# Designing a Minibinder Against a DUF7793 Domain

The target is the DUF7793 domain-containing protein from Saprospira, and the binder is an 87-residue minibinder.

Target sequence: MEKQNYIKTPIAKAWPIAPGIIRVVYDEVITNPDDVHAHIDQLRQTFGEGLWLLSDLRQMKKTNQEVRSALSSGKIVAVGAAVIMGNGLSKIIGNLFLKFSKPKITTRIFTDEEKAIEWLKEQVVK

Starting design: NELEEAFEEAREDIEELEDDEENEQVKKALRTLIEALRDKMKQGGFSADDFIKELEEVQSNSGPPVSEQIDQIVLLAYLLKAQAANQ

Structure prediction before any mutation:
């Protein structure tokens, strides 16, 4: 009910949804790379490190190369992530990319928010 | 061989999605993307950066329904790349 540690960064809204799990809902248009750096710093300052993220990309529709590069260069604050995509097509290609990239943190892609949350809770208990 | 299996699964999953006017355009673009990625993989030396470049090329040749879907995928790819490179 009460939103403890709710923040609005330049590119997202973020708040805890369970112990060790932070929801991050990205904005529709994200085009300024300086905003990305501020976002990462605010997450770290507010929530610390060693967290599981519920990264919600469903509303995002427009980025650019500078923002993408800024995201790549940022320090990671998470040990794992569930990513919510807007549709099944995005999930399919995203899963293919996961098999190529093999990220060091545990990552899974969902289109269903409730399933993503259930999966995250299982990971945190482990 | 595992990557070949992954390409086949992706191809099949795309075809199992419901058809409508908007999905047809995206499905066509993603089929093209999957075949381009598979061809590049057979040439060897294919990386996560090459994957992202192919996504961006399909995006640049596409209108809003496809371009918006690809923006989400490219953002995901960059997030995953950051998480893999950690340090």
């Amino acid at each position: 009910m009460e939103k403890q540690n709710y923040i609005k960064t330049p590119i997202a809204k973020a708040w805890p949804i369970a112990p060790g799990i932070i929801r991050v809902v990205y904005d529709e248009v994200i085009t300024n790379p300086d905003d990305v750096h501020a976002h990462i710093d605010q997450l770290r300052q507010t929530f610390g490190e060693g967290l599981w993220l519920l990264s919600d990309l469903r509303q995002m529709k427009k980025t650019n190369q500078e923002v993408r590069s800024a995201l790549s260069s940022g320090k990671i604050v998470a040990v794992g992530a569930a990513v919510i995509m807007g549709n099944g097509l995005s999930k399919i290609i995203g899963n293919l990319f996961l098999k190529f990239s093999k990220p060091k943190i545990t990552t899974r892609i969902f289109t269903d928010e409730e399933k993503a949350i259930e999966w995250l809770k299982e990971q945190v208990v482990k | 061989n595992e990557l070949e299996e992954a390409f086949e699964e992706a191809r099949e999953d795309i075809e199992e999605l419901e058809d409508d006017e908007e999905n047809e355009q995206v499905k066509k673009a993603l089929r093209t993307l999957i075949e381009a990625l598979r061809d590049k993989m057979k040439q060897g030396g294919f990386s996560a950066d090459d994957f992202i470049k192919e996504l961006e090329e399909v995006q640049s040749n596409s209108g809003p329904p496809v371009s918006e879907q690809i923006d989400q995928i490219v953002l995901l790819a960059y997030l995953l790349k950051a998480q893999a490179a950690n340090q």

Everything below, from the shapes of the complexes to the verdicts on binding, was computed by structure prediction; none of it was measured.

## Alanine 77 to leucine, alanine 85 to glutamate

Alanine 77 to leucine with alanine 85 to glutamate is predicted to strengthen binding to the target. Position 77 is on the binder's helix 4, where alanine already rests against the target's Phe97. Leucine keeps that contact and offers more greasy surface, which plausibly helps. Position 85, in the loop after the helix, has no steady contact before or after. Both edits carry forward into the reference.

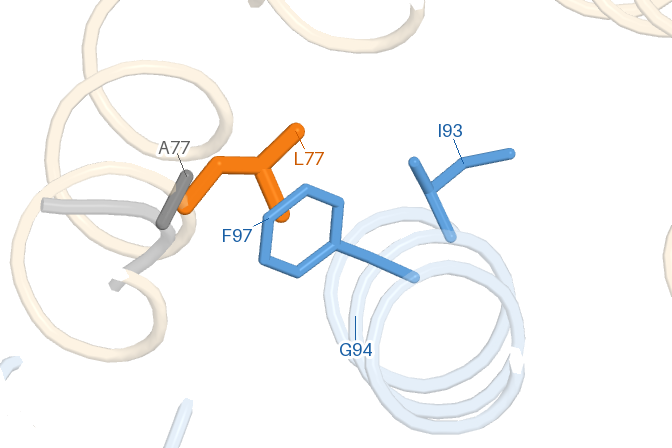
Alanine 77 to leucine near target residues Ile93, Gly94 and Phe97, with the old side chain in gray, the new one in orange and the target in blue. The close-ups each come from a single predicted structure, whose polar contacts are dashed; the text counts only contacts that most of the models share.

## Isoleucine 52 to methionine, glutamine 72 to leucine

Benchmarked against the reference, the variant with isoleucine 52 to methionine and glutamine 72 to leucine is predicted to rank lower for binding. On helix 3, methionine 52 still touches the target's Phe97, as isoleucine did. On helix 4, glutamine 72 sits against the target's Met85, while leucine lies against Lys61 instead. A charged lysine is probably a poorer neighbor for an oily side chain. Neither edit is kept.

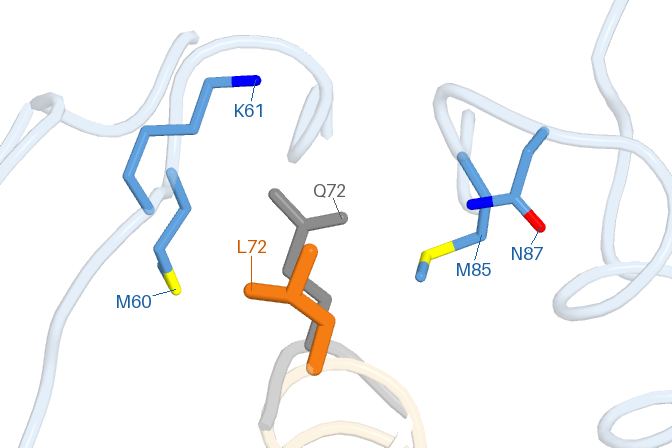
Glutamine 72 to leucine, with target residues Met60, Lys61, Met85 and Asn87.

## Phenylalanine 7 to isoleucine, alanine 10 to serine

After phenylalanine 7 to isoleucine and alanine 10 to serine, the predicted affinity for the target is higher. Both positions are on helix 1. Phenylalanine 7 touches the target's Leu96 and Phe100; the smaller isoleucine keeps only Phe100. Serine 10 takes up the contact with Leu96, where alanine had only a marginal one. This looks more like a trade than a gain, so the contacts don't fully explain the improvement. Both edits join the reference.

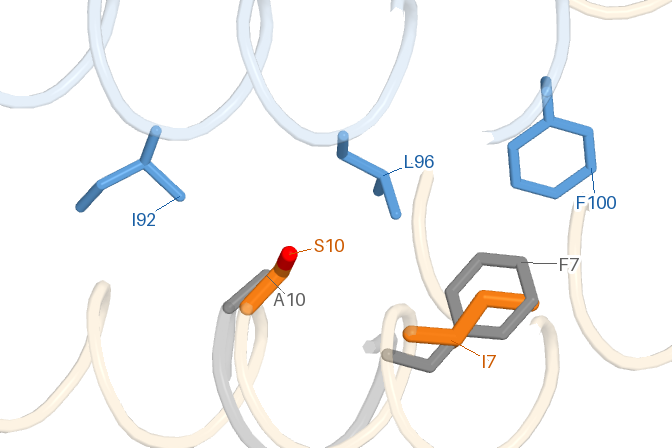
Phenylalanine 7 to isoleucine and alanine 10 to serine, with target residues Ile92, Leu96 and Phe100.

## Isoleucine 14 to valine, alanine 48 to lysine

Under isoleucine 14 to valine and alanine 48 to lysine, the interface with the target is predicted to become much weaker. Isoleucine 14, on helix 1, touches the target's Leu89 and Ile92; the shorter valine keeps only Ile92. At the start of helix 3, alanine 48 rests on Phe97 and Ser101, and lysine adds Phe100. The extra contact doesn't rescue the design. Lysine may simply be too bulky for a spot that alanine fills neatly. The reference stays as it was.

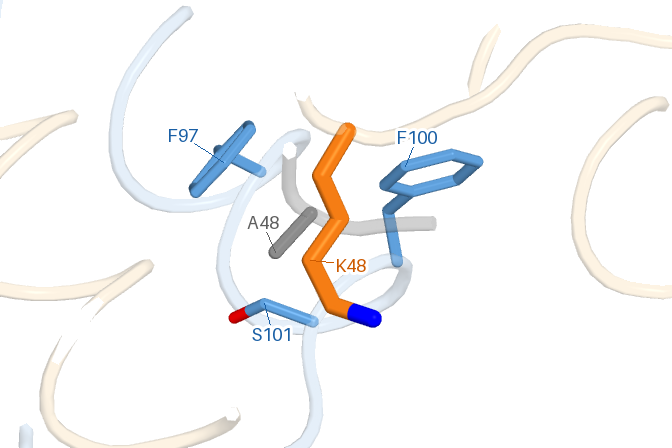
Alanine 48 to lysine, with target residues Phe97, Phe100 and Ser101.

## Serine 10 to tyrosine, tyrosine 78 to glutamine

It would seem that serine 10 to tyrosine and tyrosine 78 to glutamine leave the predicted affinity for the target far lower. Tyrosine 10 reaches the target's Ile92 as well as Leu96, yet its helix 1 neighbors isoleucine 7 and isoleucine 14 lose contacts with Phe100 and Leu89. The bulk of tyrosine may be what disturbs them. On helix 4, glutamine 78 keeps the contact with Arg68 but gives up Ser72. Both edits are dropped.

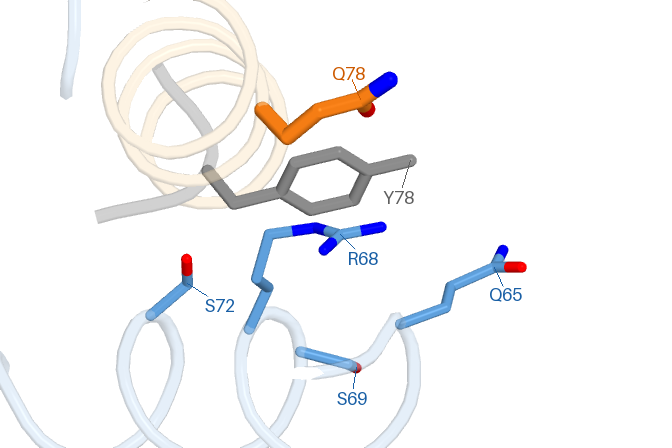
Tyrosine 78 to glutamine, with target residues Gln65, Arg68, Ser69 and Ser72.

## Leucine 79 to lysine, glutamine 87 to valine

Here's what leucine 79 to lysine and glutamine 87 to valine are predicted to do to this binder: they lower its affinity. Leucine 79, on helix 4, meets the target's Leu57, a greasy pairing. Lysine gives that up for a hydrogen bond to Tyr26, which probably doesn't repay the loss. At the binder's tail, valine 87 touches Lys104 just as glutamine did. The reference is unchanged.

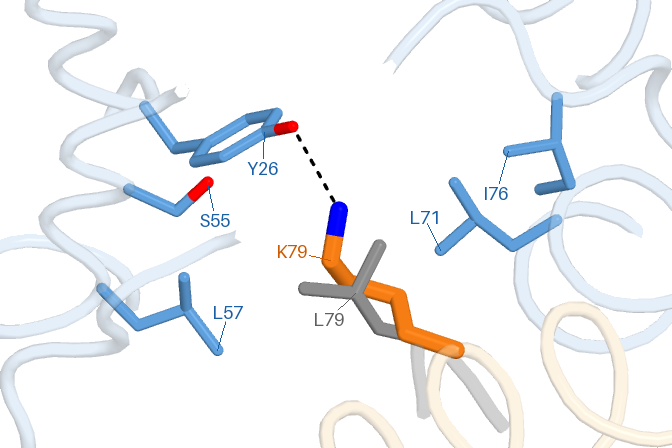
Leucine 79 to lysine, with target residues Tyr26, Ser55, Leu57, Leu71 and Ile76.

## Leucine 37 to methionine, isoleucine 52 to glutamine, leucine 77 to phenylalanine

Leucine 37 to methionine, isoleucine 52 to glutamine and leucine 77 to phenylalanine together are predicted to weaken binding to the target severely. In the reference, isoleucine 52 and leucine 77 both press against the target's Phe97, while leucine 37, on helix 2, only grazes Leu96. With the edits, the model no longer places the binder with any certainty, so there are no new contacts to interpret and no way to tell which edit matters most. None is kept.

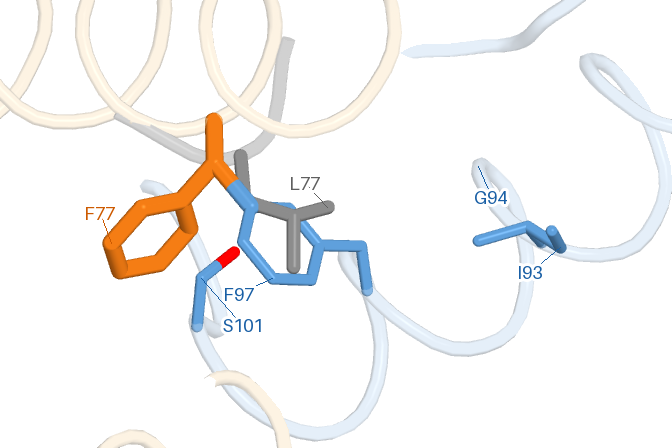
Leucine 77 to phenylalanine, with target residues Ile93, Gly94, Phe97 and Ser101.

## Leucine 75 to histidine, lysine 81 to phenylalanine

Benchmarked against the reference, the variant with leucine 75 to histidine and lysine 81 to phenylalanine is predicted to rank far lower for binding. Leucine 75, on helix 4, touches the target's Met60, Thr63 and Leu71. Histidine loses Leu71 and leans toward Lys61 and Lys62, a more polar setting that may suit this position poorly. Phenylalanine 81 gains contacts with Arg68 and Phe97, but these don't compensate. The reference stands.

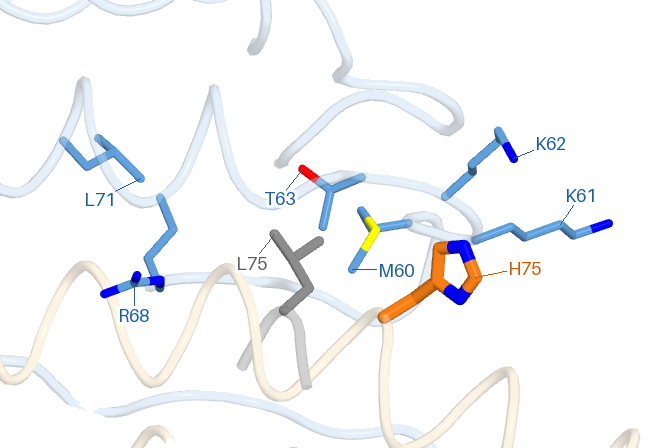
Leucine 75 to histidine, with target residues Met60, Lys61, Lys62, Thr63, Arg68 and Leu71.

## Phenylalanine 51 to tyrosine, valine 74 to alanine

After phenylalanine 51 to tyrosine and valine 74 to alanine, the predicted affinity for the target is lower. Phenylalanine 51, on helix 3, nestles among the target's Ile93, Leu96, Phe97 and Phe100. Tyrosine keeps all four and adds a hydrogen bond to the backbone of Ile93. On helix 4, alanine 74 still touches Arg68. The contacts therefore don't explain the drop, though tyrosine's polar hydroxyl may be unwelcome in such greasy company. Both edits are set aside.

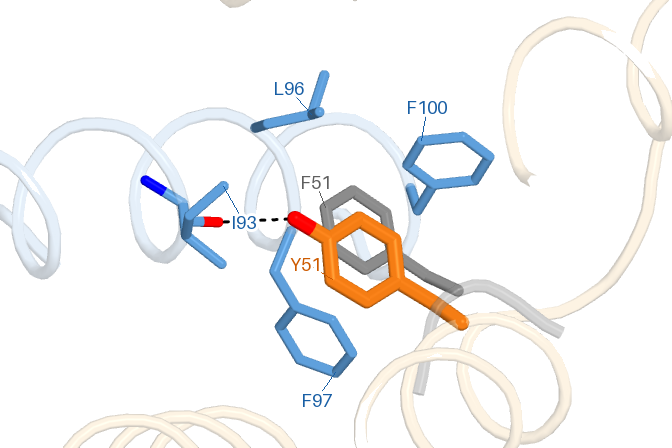
Phenylalanine 51 to tyrosine, with target residues Ile93, Leu96, Phe97 and Phe100.

## Leucine 33 to serine, isoleucine 52 to valine

Under leucine 33 to serine and isoleucine 52 to valine, the interface with the target is predicted to become much weaker. Leucine 33, on helix 2, covers the target's Ile93, and isoleucine 52 covers Phe97. The edited complex can't be modelled with confidence, so its contacts are unknown. Serine is small and polar, and so a poor match for Ile93, which may contribute. The reference is unchanged.

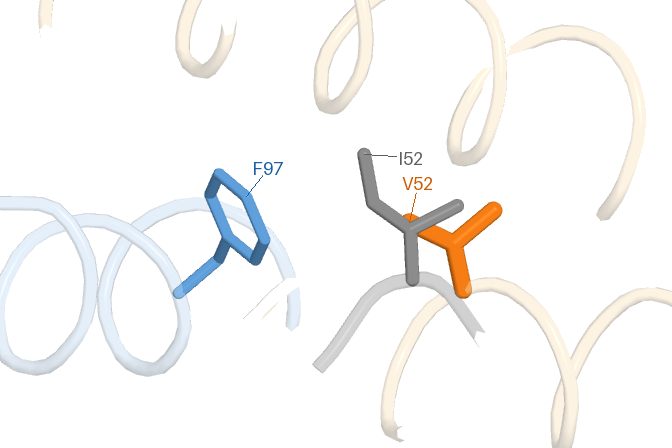
Isoleucine 52 to valine, with target residue Phe97.

## Isoleucine 7 to methionine, phenylalanine 51 to histidine

It would seem that isoleucine 7 to methionine and phenylalanine 51 to histidine leave the predicted affinity for the target far lower. Isoleucine 7 touches the target's Phe100, and phenylalanine 51 touches Ile93, Leu96, Phe97 and Phe100. Again the model finds no dependable placement for the edited binder. Putting a polar histidine amid four greasy target residues is a plausible cause, but the two edits can't be separated. Neither is kept.

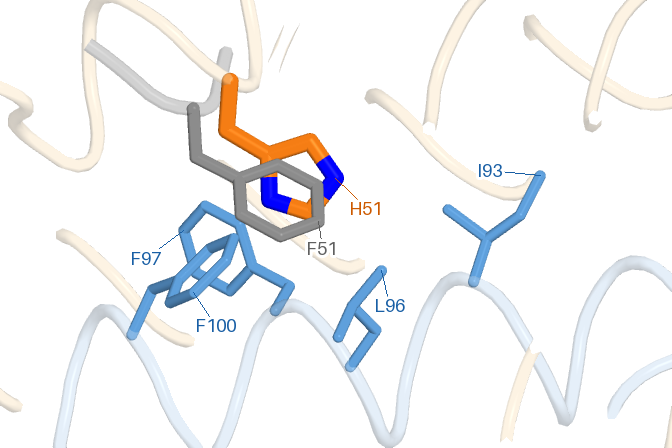
Phenylalanine 51 to histidine, with target residues Ile93, Leu96, Phe97 and Phe100.

## Isoleucine 14 to threonine, leucine 75 to glutamine, glutamate 85 to leucine

Here's what isoleucine 14 to threonine, leucine 75 to glutamine and glutamate 85 to leucine are predicted to do to this binder: they lower its affinity. Threonine 14 loses the target's Leu89 and keeps only a faint touch on Ile92. Glutamine 75 makes a hydrogen bond to Thr63 but gives up Met60 and Leu71. Leucine 85 has only a glancing contact with Lys104. Swapping greasy side chains for polar ones at 14 and 75 probably costs more than the hydrogen bond returns. The reference remains.

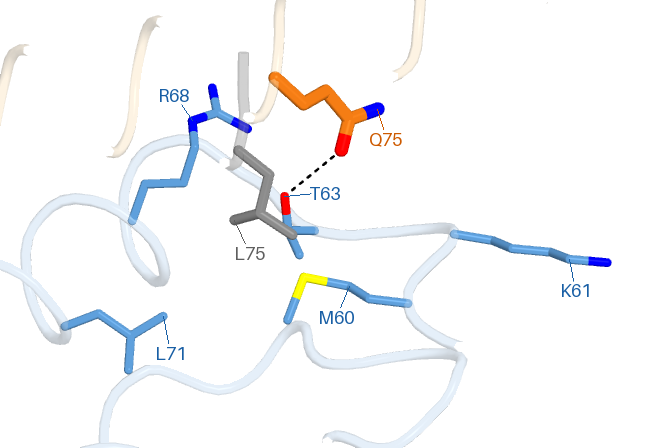
Leucine 75 to glutamine, with target residues Met60, Lys61, Thr63, Arg68 and Leu71.

## Alanine 48 to leucine, asparagine 86 to leucine

Alanine 48 to leucine with asparagine 86 to leucine is predicted to weaken binding to the target severely. Leucine 48 keeps Phe97 but loses Ser101. In the loop after helix 4, asparagine 86 touches the target's Lys75 and Ile76 and makes a hydrogen bond to the backbone of Ile76. Leucine, whose side chain can't hydrogen bond, has no steady contact there, which may be part of the loss. Both edits are dropped.

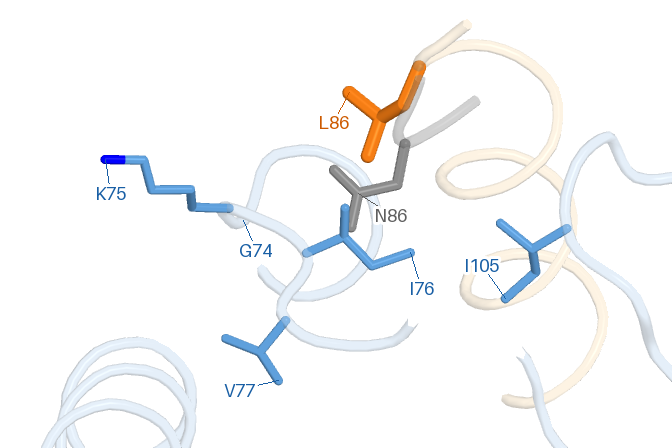
Asparagine 86 to leucine, with target residues Gly74, Lys75, Ile76, Val77 and Ile105.

## Leucine 3 to histidine, glutamate 56 to glutamine, valine 74 to leucine

Benchmarked against the reference, the variant with leucine 3 to histidine, glutamate 56 to glutamine and valine 74 to leucine is predicted to rank higher for binding. On helix 1, histidine 3 keeps the target's Phe100 and makes a hydrogen bond to the backbone of Lys99. On helix 3, glutamine 56 makes a hydrogen bond to Gln65, where glutamate had only loose contacts. Leucine 74 stays against Arg68. The two new hydrogen bonds may account for the gain. All three edits enter the reference.

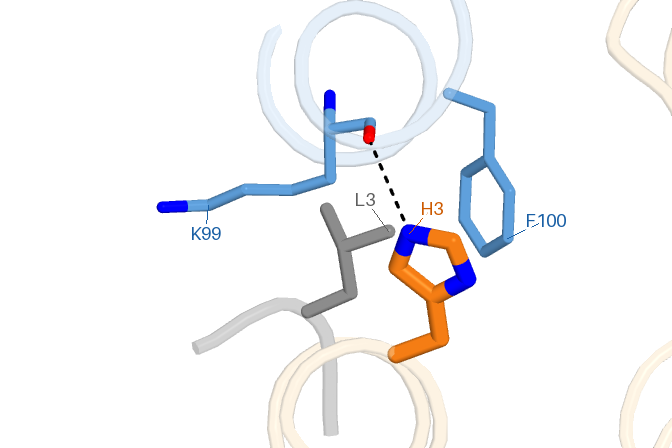
Leucine 3 to histidine, with target residues Lys99 and Phe100.

## Serine 10 to threonine, phenylalanine 46 to histidine, phenylalanine 51 to histidine

After serine 10 to threonine and histidine at both 46 and 51 in place of phenylalanine, the predicted affinity for the target is far lower. Threonine 10 adds the target's Ile92 to Leu96. Histidine 46, in the loop before helix 3, still meets Phe100. Histidine 51 loses Ile93 but keeps Leu96, Phe97 and Phe100. Two polar rings now stand where greasy ones met a greasy surface, a likely reason for the fall. The reference doesn't change.

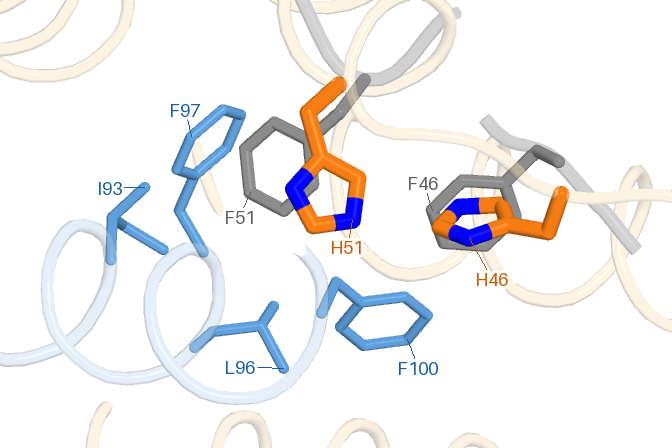
Phenylalanine 51 to histidine and phenylalanine 46 to histidine, with target residues Ile93, Leu96, Phe97 and Phe100.

## Valine 26 to leucine, glutamate 68 to arginine

Under valine 26 to leucine and glutamate 68 to arginine, the interface with the target is predicted to become neither clearly stronger nor clearly weaker. On helix 2, leucine 26 rests on the target's Leu89 just as valine did, one greasy side chain replacing another. At the start of helix 4, residue 68 stays only loosely near Lys61, whichever charge it carries. Nearby, glutamine 69 loses its hydrogen bonds to Asn87 and Ser90, with no clear predicted cost. The edits aren't carried forward.

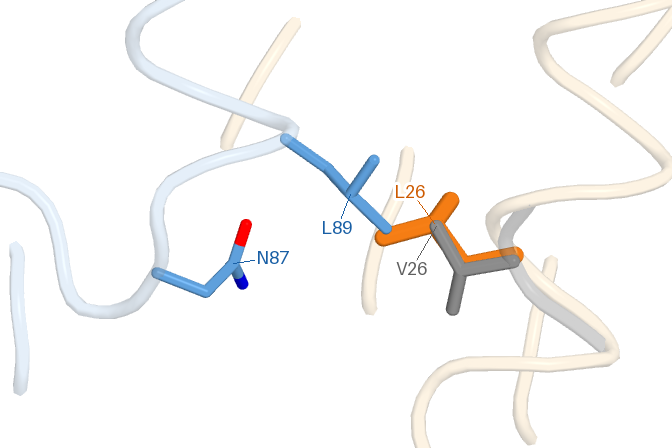
Valine 26 to leucine, with target residues Asn87 and Leu89.

## Glutamine 72 to phenylalanine, leucine 75 to isoleucine, leucine 79 to lysine

It would seem that glutamine 72 to phenylalanine, leucine 75 to isoleucine and leucine 79 to lysine leave the predicted affinity for the target far lower. In the current reference, glutamine 72 makes hydrogen bonds to the backbone of the target's Leu57, Met60 and Gly86. Phenylalanine can't replace them and touches only Met60 and Lys61. Isoleucine 75 keeps Met60 and Leu71, but lysine 79 loses Leu57 and Leu71. The missing hydrogen bonds are a plausible part of the cost. None of the edits is kept.

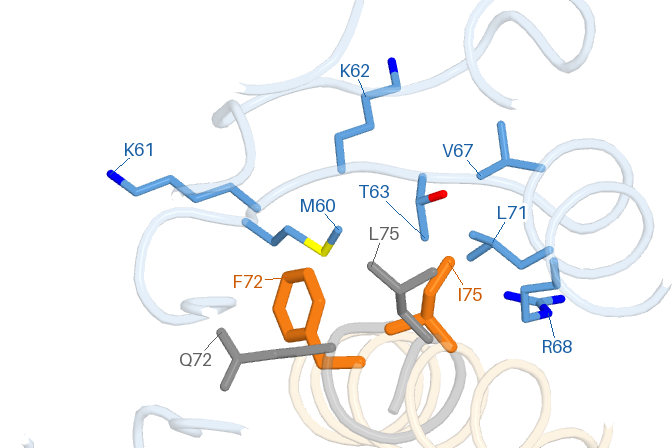
Glutamine 72 to phenylalanine and leucine 75 to isoleucine, with target residues Met60, Lys61, Lys62, Thr63, Val67, Arg68 and Leu71.

## Leucine 17 to glutamine, leucine 76 to histidine

Here's what leucine 17 to glutamine and leucine 76 to histidine are predicted to do to this binder: they lower its affinity sharply. Glutamine 17, in the loop after helix 1, still touches the target's Gly88, Leu89 and Ile92. Histidine 76, on helix 4, keeps Val83, Met85 and Ile109 and adds Leu57. The contacts survive but their character changes, and polar side chains probably pay a price against such greasy neighbors. The reference stays.

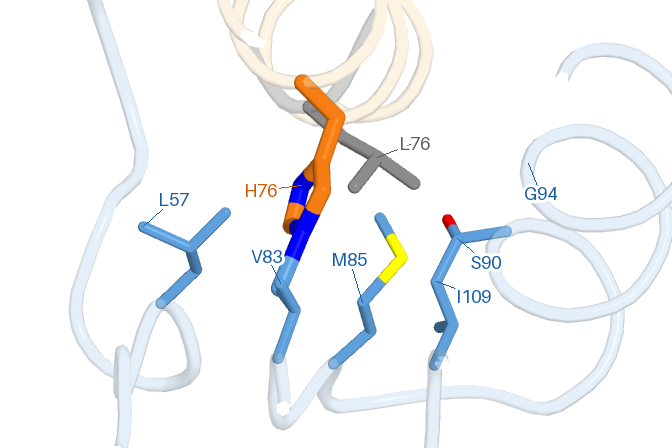
Leucine 76 to histidine, with target residues Leu57, Val83, Met85, Ser90, Gly94 and Ile109.

## Lysine 27 to threonine, leucine 79 to isoleucine, glutamate 85 to methionine

Lysine 27 to threonine, leucine 79 to isoleucine and glutamate 85 to methionine together are predicted to weaken binding to the target severely. On helix 2, the shorter threonine 27 only skims the target's Leu89, which lysine had covered. Isoleucine 79 loses both Leu57 and Leu71, and methionine 85 loses Lys104. All three positions give up contact, which probably explains much of the fall, though not how it divides among them. The edits are dropped.

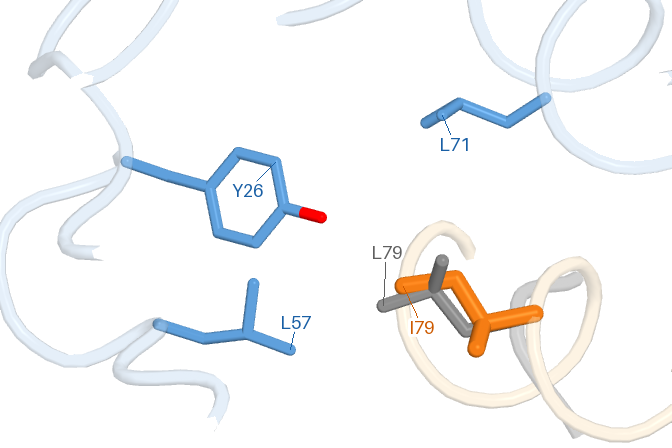
Leucine 79 to isoleucine, with target residues Tyr26, Leu57 and Leu71.

## The best design

The overall best is the design that introduced histidine 3, glutamine 56 and leucine 74. It also carries isoleucine 7, serine 10, leucine 77 and glutamate 85, and it is predicted to bind far more strongly than the starting design.

Final design: NEHEEAIEESREDIEELEDDEENEQVKKALRTLIEALRDKMKQGGFSADDFIKELQEVQSNSGPPVSEQIDQILLLLYLLKAQAENQ

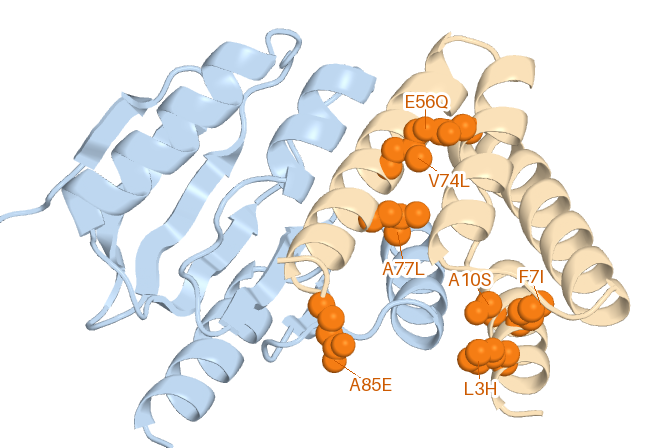
The whole final complex, with the target in pale blue, the binder in pale orange and the side chains that differ from the start shown as orange spheres.

## What this target wants from a binder

The predictions favor a greasy core. The target offers Leu89, Ile92, Ile93, Leu96, Phe97 and Phe100, and the binder meets them with isoleucine 14, leucine 17, leucine 33, phenylalanine 46, phenylalanine 51, isoleucine 52 and leucine 77. Designs that put polar side chains at 14, 17, 33, 46, 51 or 52 all fare worse. Greasy replacements aren't automatically safe either: methionine or valine at 52 and phenylalanine at 77 also appear only in losing designs.

A second greasy patch, formed by the target's Leu57, Met60, Leu71, Val83, Met85 and Ile109, favors leucine at binder positions 75, 76 and 79. Every replacement tried there belongs to a design that loses ground.

Around these patches, well-placed polar groups seem useful. Glutamine 72 reaches the target's backbone, and both greasy substitutes come in weaker designs. Histidine 3 and glutamine 56 arrive with a predicted gain, each bringing a hydrogen bond.

Size matters too. Small residues look best at 10 and 48, since the designs with tyrosine or threonine at 10, and lysine or leucine at 48, all fall far behind. Position 26 seems tolerant, accepting valine or leucine.

These lessons keep a shared doubt: every design changed at least two residues, so no single edit's effect is isolated. What the predictions favor overall is to keep the greasy core intact, hydrogen bond around its edges, and avoid trading a greasy contact for a lone polar one.